Mutating a nanobody against FliW

The target is the flagellar assembly factor FliW from Paenibacillus: MIVASTRFGKLDIPQEEIYRFVEPLFGFPELLEYAVIHQESEDIFEYLQAVGEPDLTFIVVDPFTLFPEYEFDLNDVWKKRLSIDSAEDIEVKVILTVRSQSDITANLKAPIIFNTRNKNAVQIVLDNSPYSIQHSLLGGEK

The starting binder is a nanobody, numbered sequentially along its chain: EVQLVESGGGLVQAGGSLRLSCVASGITFGGPIMAWYRQPPGNERDWVATIVGGRIYYADSVKGRFTVSRDNAKNTLYLQMNSLEPEDTATYYCWDYVAFIWGQGTLVTVSS

Backbone model:
Amino acid sequence: MIVASTRFGKLDIPQEEIYRFVEPLFGFPELLEYAVIHQESEDIFEYLQAVGEPDLTFIVVDPFTLFPEYEFDLNDVWKKRLSIDSAEDIEVKVILTVRSQSDITANLKAPIIFNTRNKNAVQIVLDNSPYSIQHSLLGGEK
Amino acid sequence: EVQLVESGGGLVQAGGSLRLSCVASGITFGGPIMAWYRQPPGNERDWVATIVGGRIYYADSVKGRFTVSRDNAKNTLYLQMNSLEPEDTATYYCWDYVAFIWGQGTLVTVSS
């Protein structure tokens, strides 16, 4: 299908590669379909492009790569709703927010869970976790 | 208006070293997340390394041989390449994830 993007132009993406959210991404209740776009499969950053909203593109990252101590349990309700049969079917990404050259944050409190087998996805909130919605990526030197 | 310009490429013998630079111009708000990519002759672009905050992530093929650094005062990203092999022959590009722009590229040729 053709996915229009202000950043990427018109993308021809196979229908079977479009993720369907079982509940809308927070803040975007009318958008349920997203494409994951990467320039190269080994690159740690990717983009999440809304289908049907060309201006809505998020920068996303595997939080375990950036923060090796990041962890959470995915409860059985979400495993069932996503039809997850095996842990190897799961990918996790978090959204980055760039406010300035010196202010980039990751939403570690609300990861997006992707089932790579069936292309179901959902953003969840880690209610009892110590993680921040606005975890700074630039808090250290460099 | 916003440009990335790579430099420092050239011809080098196997086992040698080379340092590439990527200078950002026309932008003071960009560059918090940057990468090096390379395109071997006749092939697609390959990811080399990414810098975000104080963290640097490398492709397995270059770990231990290449080092990324940046000088924010000069708005410059560096790639120090050591122990070069003929397989490192490529045009090297910098990429700005936020500004969504590529540089022009600088050619590195490693001869045996």

Every structure and every effect on binding described here is computed, not measured.

Problem: Compared with the starting design, does the candidate with I33F, G54D and Y57Q have improved predicted binding?

Solution: Yes, greatly, and it becomes the working design. In CDR1, I33 lies against target F45 and I104, whereas the larger F33 reaches F45, I59 and L96, probably filling this hydrophobic patch better. In CDR2, G54 has no steady partner, but D54 hydrogen-bonds to the backbone of target L137 and G139. Q57 keeps target I44 and L66 but loses T65. No single mutation can take the credit.

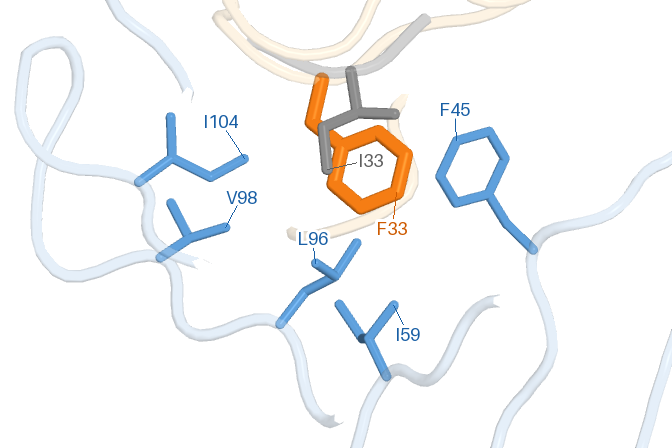
I33F is shown with target F45, I59, L96 and I104, with the old side chain gray, the new one orange and target residues blue. Dashes in these pictures mark polar contacts in a single prediction; the description keeps to bonds found in a majority of the models.

Problem: Would G53V and R55M leave the nanobody binding any differently from the working design?

Solution: Yes, it is predicted to bind far more weakly, so neither is kept. V53 settles against target I104 and L138, which glycine only grazes. However, M55 holds only target L66, where arginine also covers F67 and L137. The backbone hydrogen bonds from binder D54 to target L137 and binder V98 to target R7 disappear. Valine may distort a turn that needs glycine's flexibility.

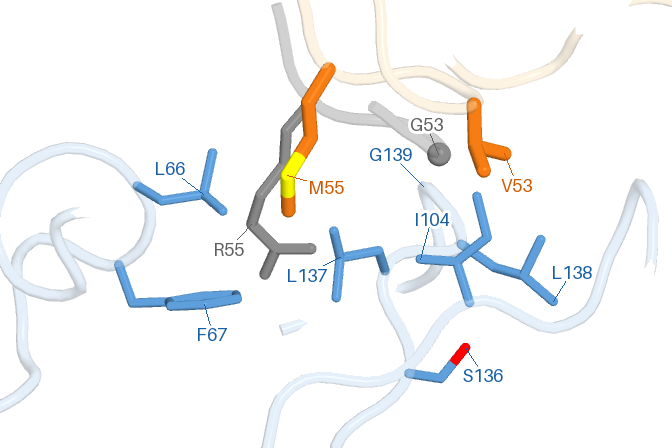
R55M and G53V are shown with target L66, F67, I104, L137 and L138.

Problem: Do F29L, P32L and Y97F strengthen binding to the target?

Solution: No, predicted binding gets much weaker, and the working design stands. The candidate cannot be placed reliably on FliW, so its contacts are unknown. Beforehand, binder F29 and P32 rest on target Q101, and Y97 in CDR3 hydrogen-bonds to target D43. Phenylalanine lacks the hydroxyl for that bond, a plausible cause, though the CDR1 mutations may contribute.

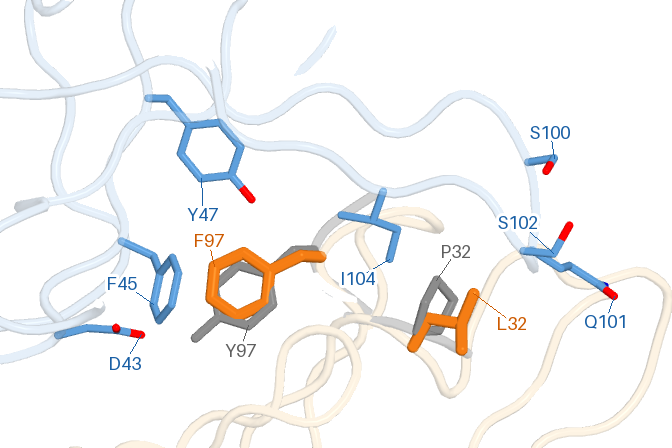
Y97F and P32L are shown with target D43, F45, Y47, Q101 and I104.

Problem: Weaker or stronger: the binder with Y97E and F100W?

Solution: Much weaker in the prediction, with no dependable bound arrangement, and both are dropped. Glutamate would put a negative charge beside target D43, where tyrosine donates a hydrogen bond. Tryptophan might also crowd the space that binder F100 occupies against target R7, F8 and Y47.

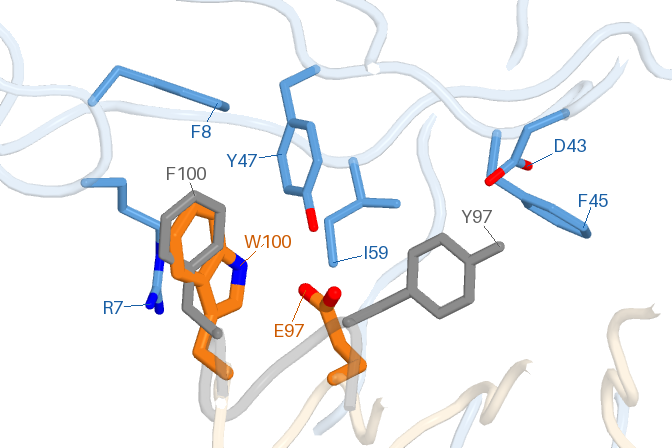
F100W and Y97E are laid onto the earlier design's pose, beside target R7, F8, D43 and Y47.

Problem: Can you tell whether G30S, D54I and V98I damage the interface?

Solution: Yes, binding is expected to suffer, so none is carried forward. S30 gains only a glancing touch on target Q101. I54 retains the backbone bond to target L137, but its nonpolar side chain cannot replace aspartate's bond to target G139. Binder I98 still meets target V98 yet loses the backbone bond to target R7. These lost hydrogen bonds may explain the decline.

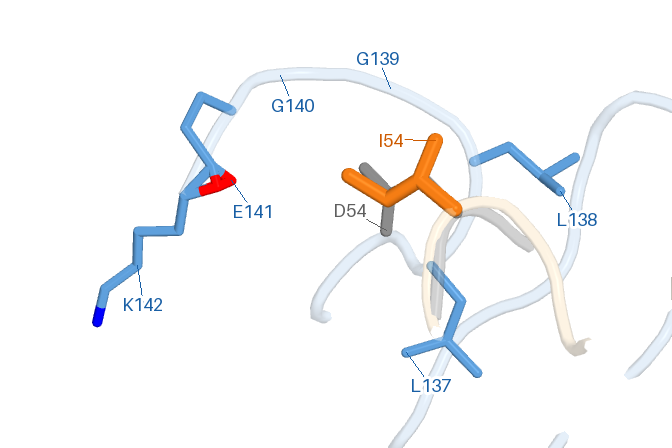
D54I is shown with target L137, L138, G139 and K142.

Problem: Compared with the working design, does the version with G31H and D54R have improved binding?

Solution: No, predicted binding declines, and the candidate is set aside. H31 finds target L138, but R54 only brushes target L137 and L138, giving up aspartate's hydrogen bonds. Binder R55 also loses target L137, and binder V98 its bond to target R7. A short hydrogen-bond acceptor at 54 seems to suit this stretch of target backbone better than a long, positive side chain.

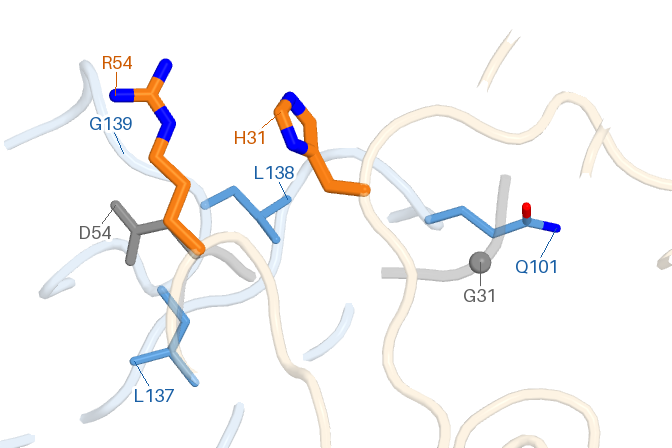
D54R and G31H are shown with target Q101, L137, L138 and G139.

Problem: Would F33L, V52I and R55H make the nanobody bind any differently?

Solution: Yes, far more weakly as modelled, so the working design is unchanged. L33 keeps target F45 and I59 but falls short of L96. H55 only skims target L66, F67 and L137, all of which arginine lies against. I52 adds target L66 to its contact with F45, but the thinner packing at 33 and 55 apparently matters more.

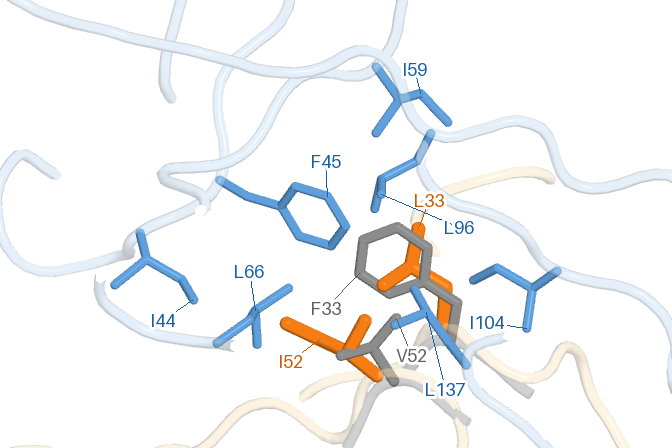
F33L and V52I are shown with target F45, I59, L66 and L96.

Problem: Do G31I, Y97L and F100L strengthen binding?

Solution: No, computed binding gets far weaker, and all are discarded. No trustworthy complex emerges to show new contacts. G31 only grazes target Q101 beforehand, whereas the two CDR3 rings sit against the target. Leucine at 97 cannot hydrogen-bond to target D43, which again casts suspicion on that position without isolating it.

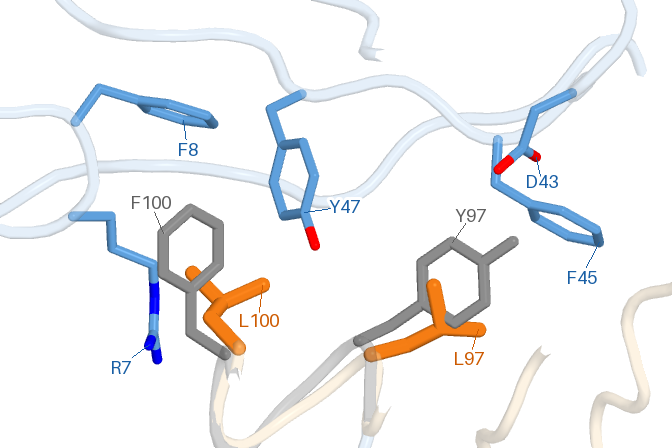
Y97L and F100L are laid onto the earlier design's pose, beside target R7, F8, D43, F45 and Y47.

Problem: Weaker or stronger: the binder with F29Y and R55Y?

Solution: Stronger, by prediction, and both join the working design. Y55 covers the same target residues as arginine, L66, F67 and L137, and binder V52 regains target L137. Y29 touches target Q101 more lightly than phenylalanine does. The contacts alone hardly explain the gain, though an aromatic ring at 55 may suit that nonpolar surface better than a charged group.

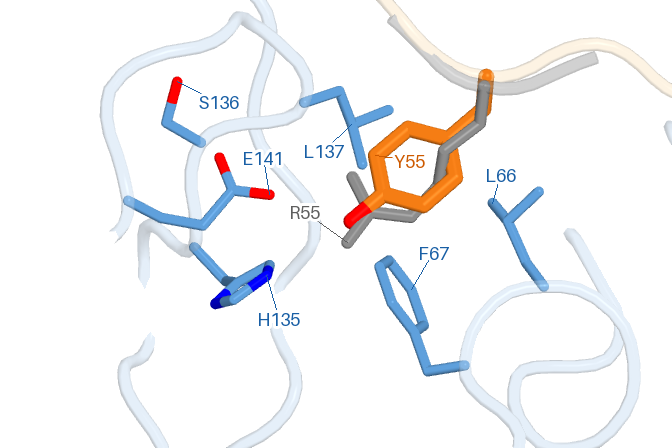
R55Y is shown with target L66, F67, H135 and L137.

Problem: Can you tell whether W95F and Y97L damage the interface?

Solution: Yes, predicted binding suffers badly, so neither is retained. The candidate has no reliable position on FliW. In the working design, W95 leans on target Q39, while Y97 lies against target F45 and bonds to D43. Shrinking both side chains probably strips CDR3 of packing as well as a polar anchor.

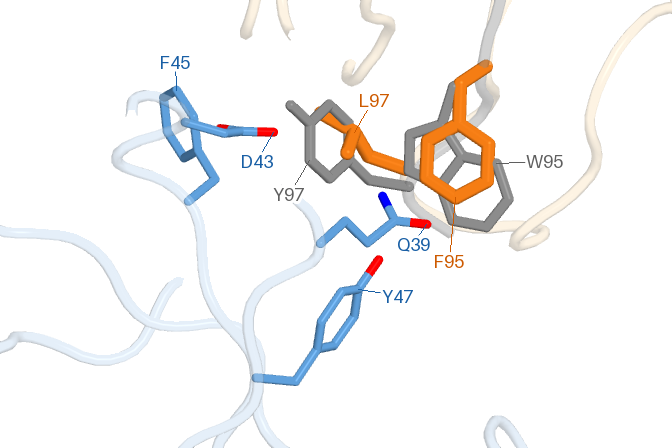
Y97L and W95F are laid onto the earlier design's pose, beside target Q39, D43, F45 and Y47.

Problem: Set against the working design, does the candidate with Y29Q and Y97R have improved binding?

Solution: No, modelled binding declines, and both tyrosines stay. Q29, like Y29, scarcely meets target Q101. R97 forms a salt bridge with target D43, bonds to the backbone of target F45 and keeps the backbone bond to target Y47. Engaging D43 may be why this decline is milder than with the earlier replacements at 97. Still, the ring's packing is gone, binder F33 loses target L96, and binder Y37 loses target E40.

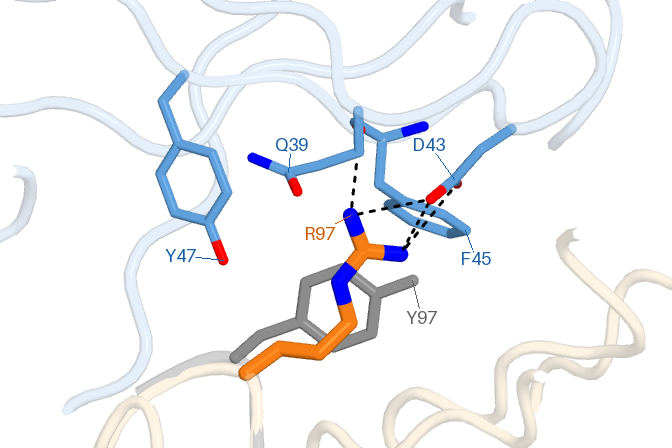
Y97R is shown with target Q39, D43, F45 and Y47.

Problem: Would V52I, I56T and F100S leave the nanobody binding any differently?

Solution: Yes, it is predicted to bind more strongly, and this becomes the working design. I52 adds target I104 to valine's contacts with F45 and L137, while position 56 has no steady partner before or after. S100 gives up target F8 and Y47 but hydrogen-bonds to R7. Binder Y97 gains a backbone bond to target R7, and binder Q57 reaches target F45. The small serine may let CDR3 settle closer, although its share of the gain is not isolated.

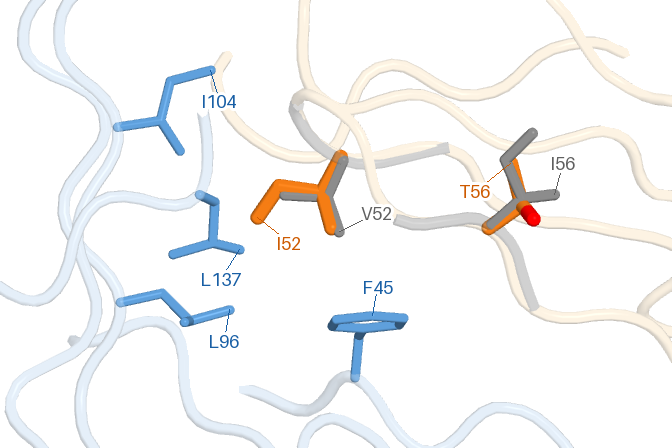
V52I and I56T are shown with target F45, L96, I104 and L137.

Problem: Do Y29T, F33Y and D54S strengthen binding to FliW?

Solution: No, predicted binding gets much weaker, with no credible placement on the target, and none is adopted. Y29 has only faint contacts to lose. Tyrosine at 33 would push a hydroxyl among target F45, I59, L96 and V98, where burying it is probably costly. Serine at 54 cannot supply the salt bridge that D54 now makes with target K142.

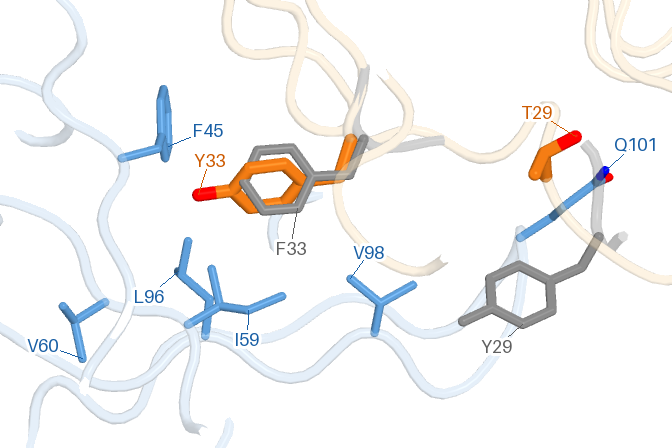
F33Y and Y29T are laid onto the earlier design's pose, beside target F45, I59, L96, V98 and Q101.

Problem: Weaker or stronger: the binder with F33P, I52V and S100V?

Solution: Far weaker as computed, so the working design stays. Of phenylalanine's hydrophobic partners, P33 retains only target F45. Its neighbor P32 also leaves target Q101 and I104, suggesting a reshaped CDR1. V52 loses target I104. V100 recovers target F8 and Y47 but forfeits serine's hydrogen bond to R7.

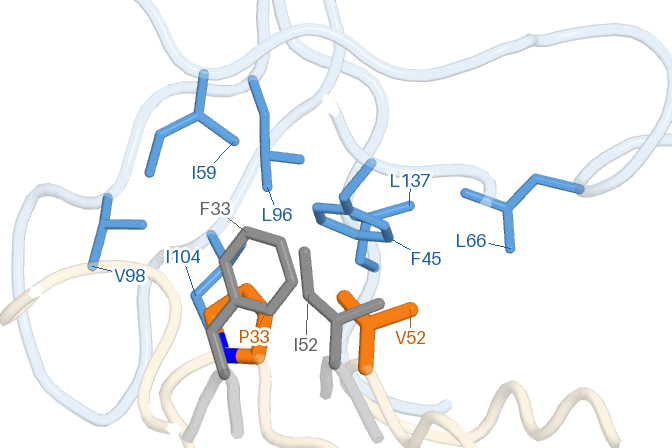
F33P and I52V are shown with target F45, I59, L96, V98 and I104.

Problem: Can you tell whether F33I, D54G and Y55R damage the interface?

Solution: Yes, binding is expected to suffer greatly, and these returns to the starting residues are rejected. I33 misses target L96 and V98. G54 only grazes target L137 and G139, without aspartate's hydrogen bonds or salt bridge. R55 loses target L137, and binder Q57 slips off target F45 and L66. This supports the joint value of F33, D54 and Y55 without separating their effects.

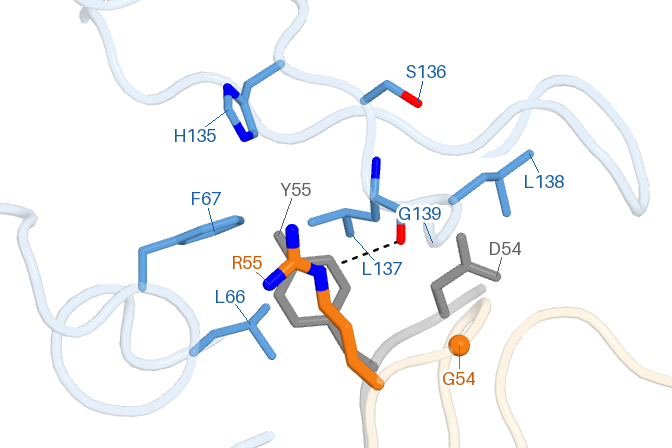
Y55R and D54G are shown with target L66, F67, L137, L138 and G139.

The best design overall carries F29Y, I33F, V52I, G54D, R55Y, I56T, Y57Q and F100S, and is predicted to bind far better than the start, with a confidently modelled interface. Its sequence is: EVQLVESGGGLVQAGGSLRLSCVASGITYGGPFMAWYRQPPGNERDWVATIIGDYTQYADSVKGRFTVSRDNAKNTLYLQMNSLEPEDTATYYCWDYVASIWGQGTLVTVSS

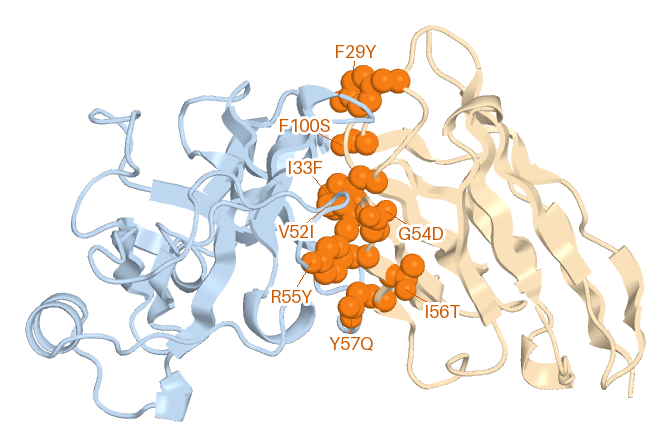
The final complex is shown with the target pale blue, the binder pale orange and the side chains that differ from the start as orange spheres.

Against FliW, the predictions favor hydrophobic packing flanked by polar anchors, although mutations are always tried in groups, so each preference is an inference. Binder position 33 does best with phenylalanine, large and nonpolar, against target F45, I59, L96 and V98. Isoleucine at 52 extends that packing to target I104 and L137, and tyrosine at 55 covers target L66, F67 and L137. Aspartate at 54 pairs with the backbone of target G139 and the charge of K142. Tyrosine at 97 offers both a ring for target F45 and a hydrogen-bond donor for D43, while a small polar serine at 100 suits target R7.

The predictions disfavor smaller or hydroxyl-bearing replacements for binder F33, giving up aspartate at 54, and side chains at 55 that cover less of the nonpolar surface. They also disfavor replacing binder Y97, above all with a side chain that cannot donate a hydrogen bond to target D43.